Redesigning a minibinder against an M67 family metallopeptidase

The target was an M67 family metallopeptidase from Niallia endozanthoxylica.

Target sequence: MKKLVWDAMVDHCLQEAPYEACGLISGKGGKNETIWKMENIEHSSTRFAMDVKQMERVFKTMKLQGEELTGIYHSHPTALPYPSRNDIKNVHYPNAAYFIVSLSFGKPNVKCYRIKNSLVTHLKINVF

Starting binder: MDDIDFESLTPAEFGAIAGTLARLAERAEERGEGGSSSEAALYLMSPRQRRRFRRQLRRNERAQ

Computed backbone of the complex, before any changes:
Amino acid sequence: MKKLVWDAMVDHCLQEAPYEACGLISGKGGKNETIWKMENIEHSSTRFAMDVKQMERVFKTMKLQGEELTGIYHSHPTALPYPSRNDIKNVHYPNAAYFIVSLSFGKPNVKCYRIKNSLVTHLKINVF
Amino acid sequence: MDDIDFESLTPAEFGAIAGTLARLAERAEERGEGGSSSEAALYLMSPRQRRRFRRQLRRNERAQ
Repeated sequence: MKKLVWDAMVDHCLQEAPYEACGLISGKGGKNETIWKMENIEHSSTRFAMDVKQMERVFKTMKLQGEELTGIYHSHPTALPYPSRNDIKNVHYPNAAYFIVSLSFGKPNVKCYRIKNSLVTHLKINVF
Repeated sequence: MDDIDFESLTPAEFGAIAGTLARLAERAEERGEGGSSSEAALYLMSPRQRRRFRRQLRRNERAQ
């Protein structure tokens, strides 16, 4: 993940607290190179959802820039940086990395996961 | 929702939209009718869109 993308993701999550923040990440060759901040239409500290029409528009814009969806992020203002049961249940076929930004212990704590067929795999984040 | 072109989405894009729809459907269906997350998204779609969604879901499953 580019440092600029990592910083922008964390800053967005801090700005939206105590509500959950969410967004999309795109890049080439599986690299996380561009951030797309999204509105959490749930306006909630414990749930998030994006506008599906806006997601589709963003996907088209990614493609015009020669990039593809590589990641999805959301924040946990008061929970640990681990996907909830609902996160795991609602993500069955992702090829994208899941980033969770926890704000619960004074400093942002970012974790990344692959969630496939209800299996959660922790992924390393390389910031450069 | 009426005009989302599921067939033009990559597997990752489809998964992201399906997950979002499942979260929204789960909120609307707060009583204990929880099915699989992919099935929960169907409540938000017209019959035509449900058929297109299911077709794309099966196609993506074969690609995995």

All structures and binding effects described here were predicted by a model, and none is an experimental finding.

When S37T/E61Y/Q64Y was introduced into the starting binder, the predicted verdict for binding was impairment. In the binder's second helix, Ser37 had grazed target Lys89, Asn90 and His92, whereas threonine grazed only His92. Tyr61 brushed His92 from a previously idle position, and the terminal Tyr64 hydrogen-bonded to target Asn95 and lay against Lys116. The contacts do not explain the decline. The starting binder remained the incumbent, the design to beat.

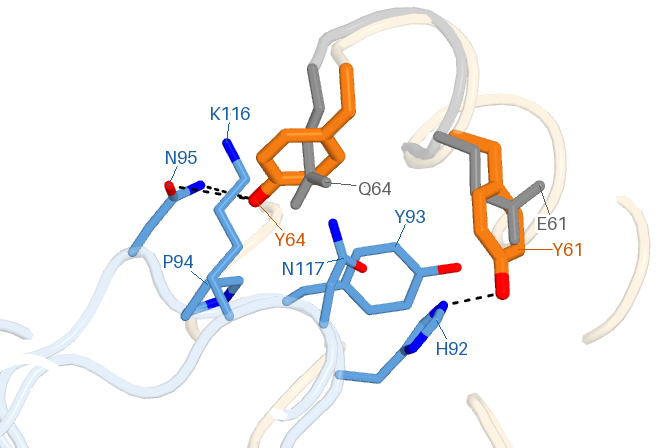
Q64Y and E61Y are shown near target His92, Asn95 and Lys116, with old side chains in gray, new ones in orange and target residues in blue. In every panel, a dashed line is a polar contact in that particular model; the text counts only contacts that most of the models share.

The takeaway for G15M/R27I/Q64W was that predicted binding deteriorated. Met15, in the binder's first helix, settled against target His92, and Trp64 against Lys116. Further along that helix, Arg27 had formed a salt bridge with target Glu42 while lying near the like-charged Arg47. Isoleucine touched both but could not pair with the glutamate, a loss that may have outweighed the added packing.

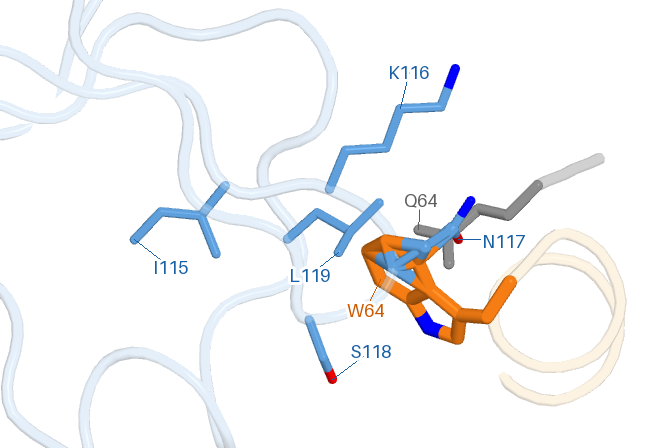
Q64W is shown near target Ile115, Lys116 and Asn117, with the old binder overlaid on the new pose.

The L21K/R23H/E61R replacements sharply reduced predicted affinity, and the model could no longer place the binder reliably. In the incumbent's first helix, Leu21 rested on target Val52, while Arg23 lay against target Phe48 and Asn90 and paired with Asp87. Lysine would bring charge to a hydrophobic contact, and histidine is shorter than arginine and mostly neutral. Either could have hurt, but without a dependable structure neither could be singled out.

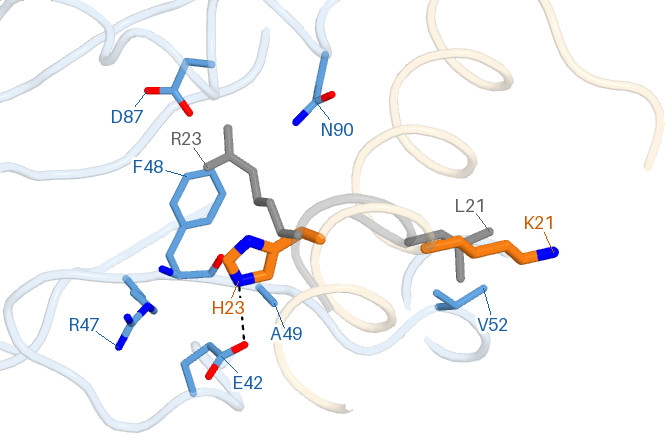
R23H and L21K are shown with target residues including Phe48, Val52, Asp87 and Asn90.

With A12R/E26L/Q64R, the computed verdict was severe impairment, again with no trustworthy complex. Binder Ala12 had sat lightly beside target Leu69, Asn95 and Ala96, and Gln64 had skimmed Lys116. Glu26, in the first helix, had formed a salt bridge with target Lys89. Leucine could not supply that pairing, and an arginine at position 64 risked repulsion from Lys116.

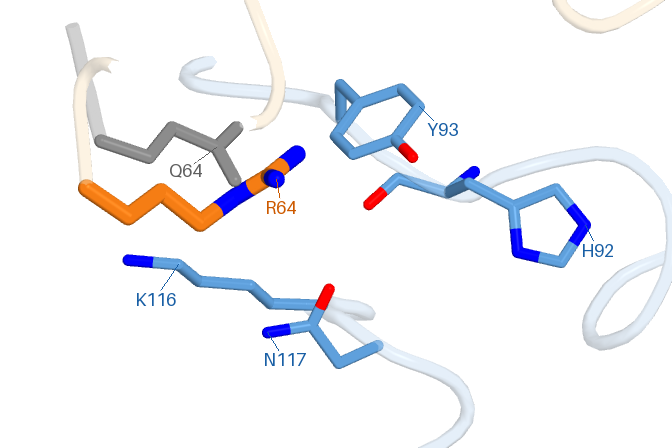
Q64R is shown near target His92, Tyr93 and Lys116, with the mutant overlaid on the incumbent's pose.

For L9R/P11A/S37E, the takeaway was that predicted binding deteriorated greatly, leaving the binder's position uncertain. All three original residues had made only glancing contacts: Leu9 with target Phe59, Pro11 with Tyr93 and Asn95, and Ser37 with Lys89, Asn90 and His92. Such light contacts hardly account for the loss, so an effect on the binder's own shape was possible.

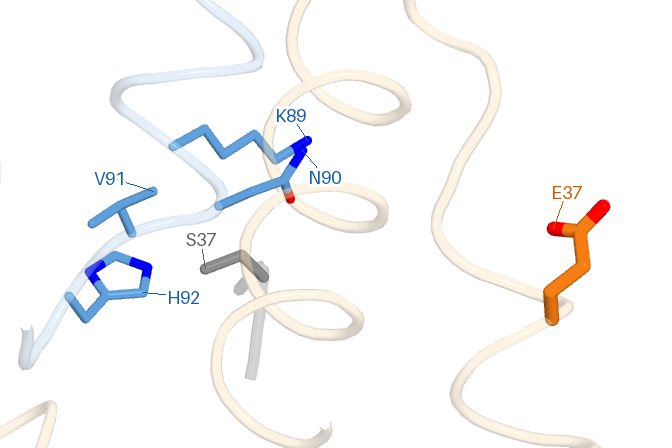
S37E is shown beside target Lys89, Asn90 and His92, with the mutant superimposed on the incumbent's pose.

The I4V/P11F/R23Y replacements greatly lowered expected affinity and yielded no reliable arrangement. Ile4, in the binder's opening loop, had leaned on target Val52, and valine would offer less reach. Phenylalanine added bulk at the lightly engaged position 11. Tyrosine at position 23, like histidine before it, gave up the positive charge that had paired with target Asp87, a plausible but unisolated cause.

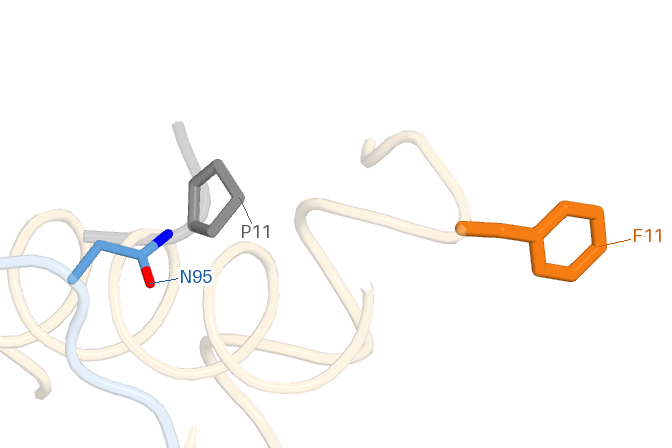
P11F is shown near target Asn95, with the mutant placed on the incumbent's pose.

When A12G/E13Y/T20I/L21T was introduced, the modelled verdict was a large impairment, and no convincing complex emerged. These replacements all fell in the binder's first helix, where Glu13 had lain against target Phe59 and Leu69, Thr20 against Met50, Val52 and Met55, and Leu21 against Val52. Glycine and branched residues such as threonine are relatively poor helix formers, so the helix itself may have suffered along with its fit.

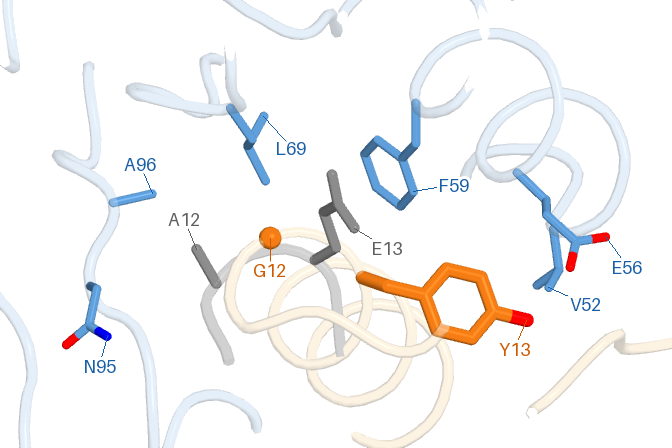
E13Y and A12G are shown near target Phe59, Leu69, Asn95 and Ala96, with the mutant overlaid on the incumbent's pose.

The takeaway for D3H/A22L/E26R was a steep fall in predicted binding, with no dependable placement. Binder Asp3 had only brushed target Glu56, but Ala22 had sat against Asn90, where leucine might be too large. Arginine at position 26 reversed the charge facing target Lys89, potentially turning attraction into repulsion.

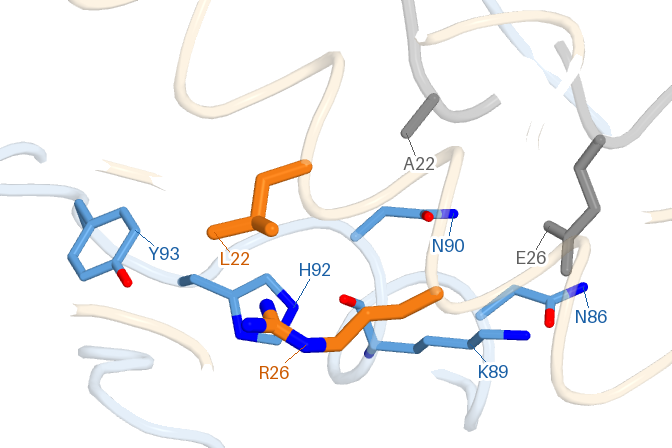
E26R and A22L are shown near target Asn86, Lys89 and Asn90, with the mutant superimposed on the incumbent's pose.

The E13Q/T20N/R48E/E61R replacements were roughly neutral for predicted affinity. Binder Gln13 kept the glutamate's packing against target Phe59 and Leu69. Asn20 gave up threonine's contact with target Val52 but retained Met50 and Met55, and it hydrogen-bonded to the Met50 backbone. In the binder's third helix, position 48 stayed clear of the target while Arg61 reached Tyr93. Binder Arg23 also gained a hydrogen bond to the backbone of target Phe48. These gains brought no net advantage, and the incumbent stayed.

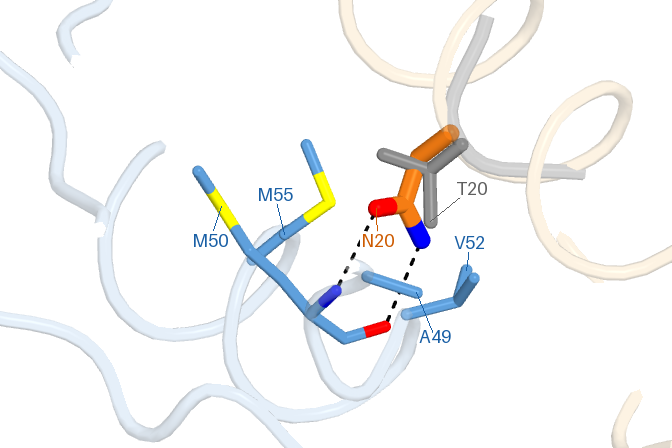
T20N is shown with target Ala49, Met50, Val52 and Met55.

With D3N/E13F/S37Q, the predicted verdict was severe impairment, and the binding geometry was unresolved. Binder Asp3 and Ser37 had been marginal contacts, while Glu13 had packed against target Phe59 and Leu69. Phenylalanine might seem a natural partner for those hydrophobic residues. However, both aromatic replacements at position 13 had now appeared in much poorer mutants, whereas glutamine had been accommodated, suggesting that the site suited a slim, flexible side chain.

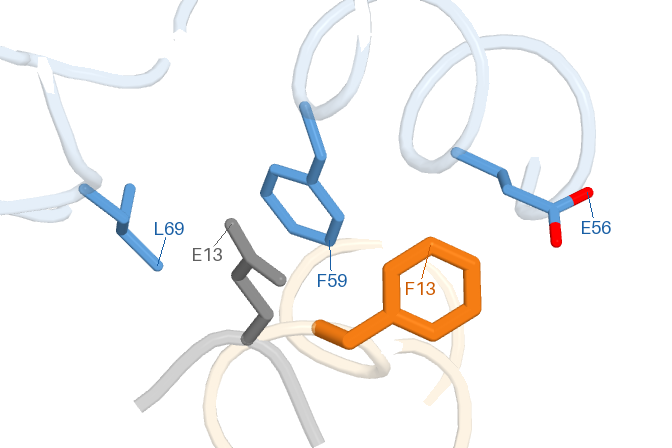
E13F is shown near target Glu56, Phe59 and Leu69, with the mutant overlaid on the incumbent's pose.

For L9E/A12V/S37A, the takeaway was that computed binding deteriorated badly, with no credible complex to inspect. Glutamate put a charge where binder Leu9 had skimmed target Phe59, valine added branching near target Leu69 and Ala96, and alanine removed the Ser37 hydroxyl. The faint original contacts left the size of the drop unexplained, although both charged replacements of Leu9 had now accompanied large losses.

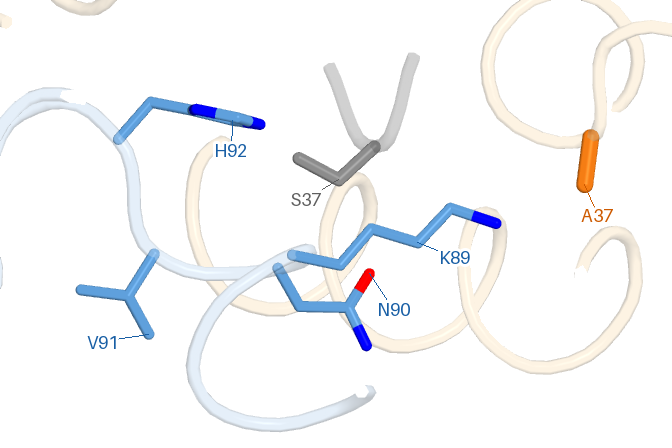
S37A is shown beside target Lys89, Asn90 and His92, with the mutant placed on the incumbent's pose.

The S8Y/A12I/R27G/S37Y replacements reduced predicted affinity. Binder Tyr8 made a backbone hydrogen bond with target Lys63, and Ile12 packed against Leu69 and Ala96, showing that a larger residue could fit there. Tyr37 made no lasting contact. Gly27 lost arginine's salt bridge with target Glu42, although binder Arg31 picked up that partner. As with isoleucine earlier, removing Arg27 may have cost more than the new contacts returned.

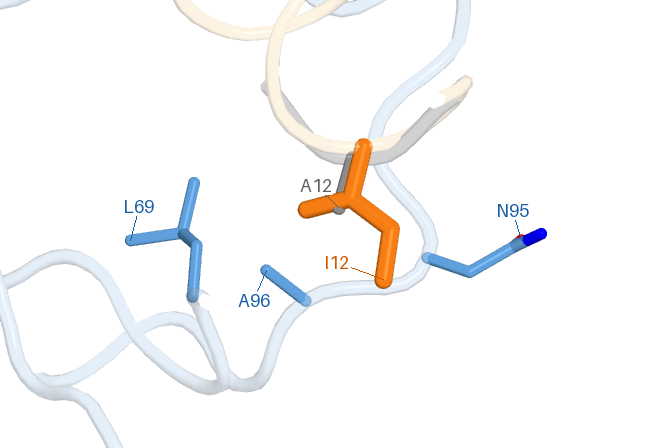
A12I is shown with target Leu69, Asn95 and Ala96.

When I4L/R23E/E26R was introduced, the expected verdict for binding was impairment. Binder Leu4 kept target Val52 and added Glu56, but neighboring Asp5 lost its backbone hydrogen bond to Glu56. Glu23 traded the salt bridge with target Asp87 for one with Arg47, at the price of lying near the negative Glu42. Arg26 now faced the positive Lys89. Both reversed residues hydrogen-bonded to target Asn90, yet the like-charge neighbors suggested that the original arrangement was the better match.

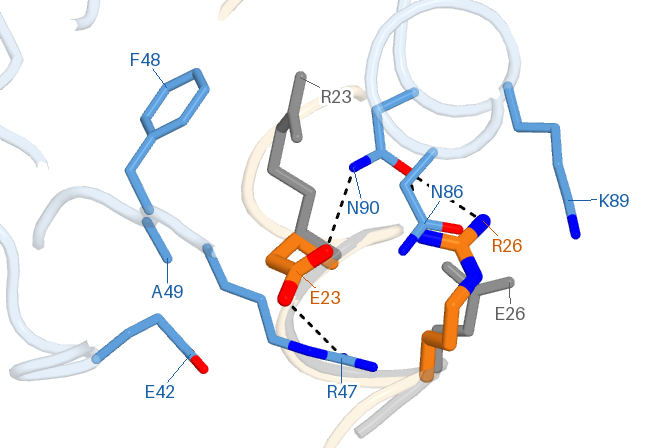
R23E and E26R are shown with target residues including Glu42, Arg47, Lys89 and Asn90.

The takeaway for I4T/L21N/L24F/E26K was a large loss of predicted binding, and the model settled on no reliable complex. Binder Ile4 and Leu21 had both covered target Val52, and both became polar. Phenylalanine enlarged the residue that had touched target Ala49, and Lys26 put positive charge opposite Lys89. Weaker hydrophobic packing and charge repulsion were both reasonable suspects.

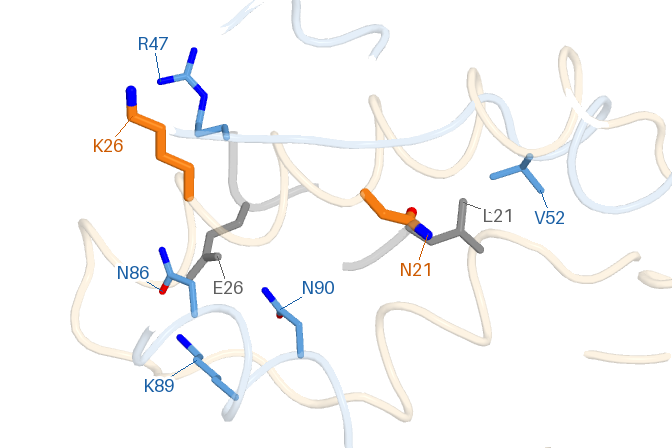
L21N and E26K are shown near target Val52, Lys89 and Asn90, with the mutant overlaid on the incumbent's pose.

The I17L/G35S/L44R replacements left predicted affinity about the same. Ile17, in the binder's first helix, had spanned target Val52, Met55 and Phe59, whereas leucine kept only Val52. Neither Ser35 nor Arg44 engaged the target steadily. Elsewhere, binder Leu9 reached Phe59, Leu24 reached Ile41 and Thr20 hydrogen-bonded to the Met50 backbone, perhaps offsetting the narrower packing. The incumbent was retained.

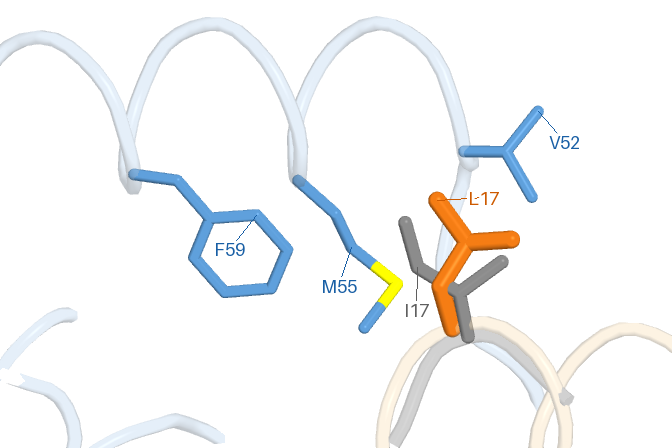
I17L is shown with target Val52, Met55 and Phe59.

With E13Q/E26Y/Q64A, the modelled verdict was impairment. Binder Gln13 again preserved the packing against target Phe59 and Leu69, and Ala64 skimmed Lys116 as glutamine had. Tyr26 lay against target Lys89 and Asn90 but could not form a salt bridge, and binder Asp5 lost its hydrogen bond to Glu56. Since E13Q had appeared in a neutral mutant, and every mutant lacking Glu26 had fared worse, the missing charge was the leading suspect.

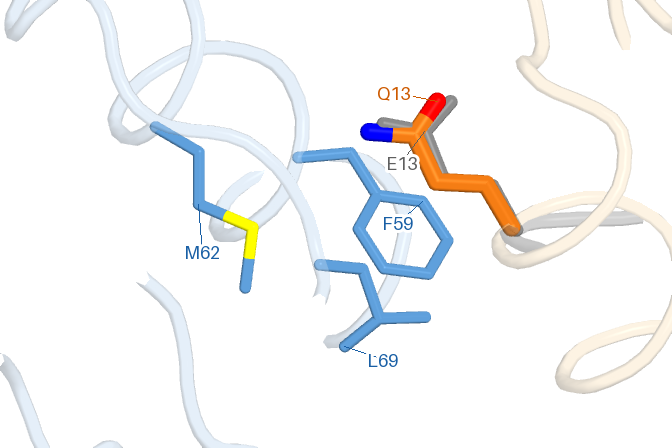
E13Q is shown with target Phe59, Met62 and Leu69.

For T20N/G34A/L42E, the takeaway was that predicted binding improved. Binder Asn20 exchanged threonine's contact with target Val52 for Ala49, kept Met50 and Met55, and hydrogen-bonded to the Met50 backbone. Binder Arg23 again bonded to the backbone of target Phe48. Positions 34 and 42 of the binder had no steady target contact before or after. An amide suits exposed backbone, but T20N had also appeared in a neutral mutant, so it could not take sole credit. This mutant became the incumbent, carrying all three replacements forward.

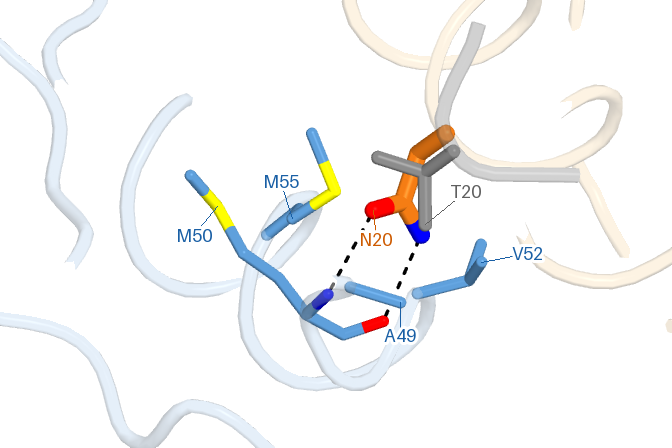
T20N is shown beside target Ala49, Met50, Val52 and Met55.

The I17L/L24M/E29I/E30R replacements enhanced predicted affinity over that new incumbent. Binder Leu17 again touched only target Val52, but Met24 shifted from leucine's partner, Ala49, onto Val52 as well. Position 29 remained away from the target. Glu30 had paired with target Arg47, whereas Arg30 paired with Glu42 while lying against the like-charged Arg47. Binder Ala12 gained a contact with target Asn95, and Glu13 lost a salt bridge with Lys63. These mixed changes offered no single explanation, but all four replacements passed into the next incumbent.

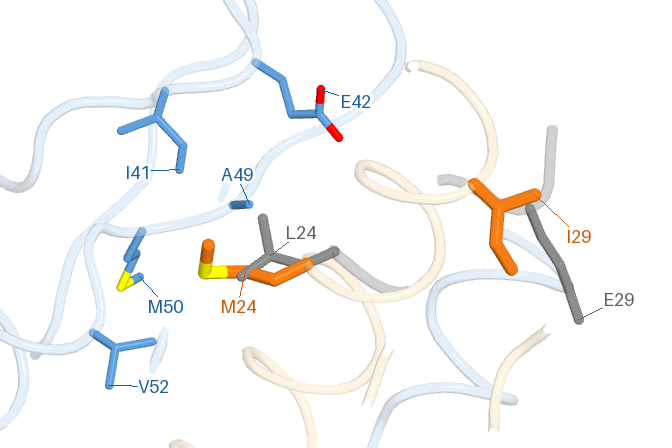
L24M and E29I are shown with target residues including Ile41, Ala49 and Val52.

When L17I/A28L/R30E was introduced, the predicted verdict was improvement. Restoring binder Ile17 recovered the packing across target Val52, Met55 and Phe59. Restoring Glu30 exchanged the Glu42 pairing for a salt bridge with target Arg47 and removed the like-charge encounter there. Leu28, like the alanine before it, made no steady contact. Both reversions made chemical sense, and together they suggested that the preceding gain had not depended on Leu17 or Arg30, though no replacement was tested alone. This mutant became the incumbent.

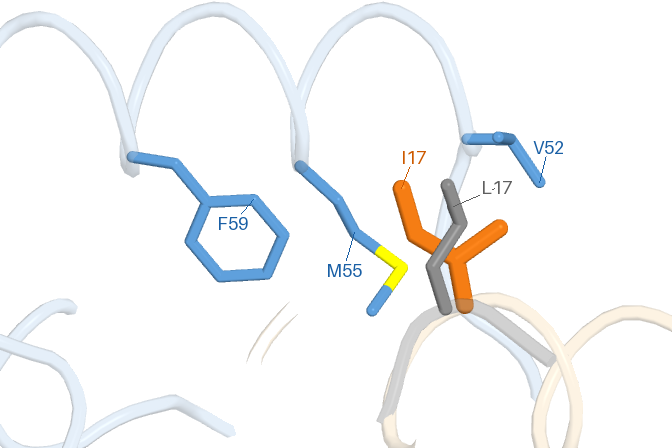
L17I is shown against target Val52, Met55 and Phe59.

That last mutant was the best design overall, with far better predicted binding than the start and a confidently modelled interface. It carried T20N/L24M/A28L/E29I/G34A/L42E. Of these, only Asn20 was among its steady target contacts, so some of the benefit may have come through the binder's own structure.

Final binder: MDDIDFESLTPAEFGAIAGNLARMAERLIERGEAGSSSEAAEYLMSPRQRRRFRRQLRRNERAQ

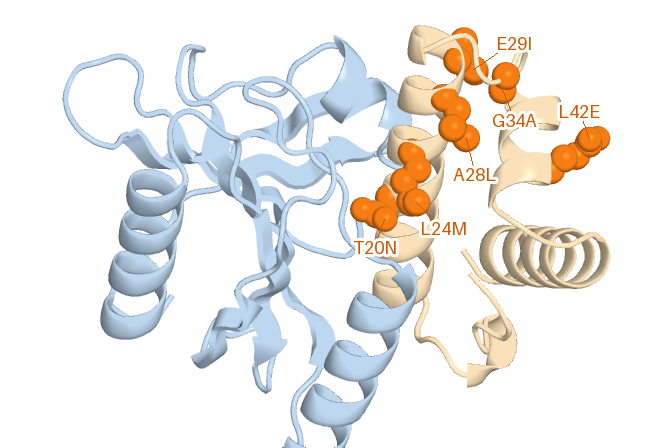
The whole final complex is shown with the target in pale blue, the binder in pale orange and side chains that differ from the start as orange spheres.

The predictions favored a binder whose first helix carried most of the interface. The target's Val52, Met55 and Phe59 were best served by aliphatic residues, with binder Ile17 spanning all three and Ile4 and Leu21 covering Val52. Beside them, the favored design used Asn20 and Arg23 to hydrogen-bond to the backbones of target Met50 and Phe48, a slim Glu13 against Phe59 and Leu69, and a small Ala22 against Asn90. Charges were matched locally, with binder Glu26 opposite Lys89, Glu30 opposite Arg47, and Arg27 and Arg31 opposite Glu42.

Because replacements always came in groups, the cautions are inferences. The predictions disfavored polar residues at binder position 21, aromatic rings at 13, charge at 9, and the loss of Arg23, Glu26 or Arg27. Every mutant that altered Ala12, Ser37 or Gln64 also fared worse, even when it gained contacts. The modelled gains came in designs that kept the hydrophobic packing on Val52 and the central salt bridges at positions 26 and 27, while binder Asn20 engaged the target's backbone.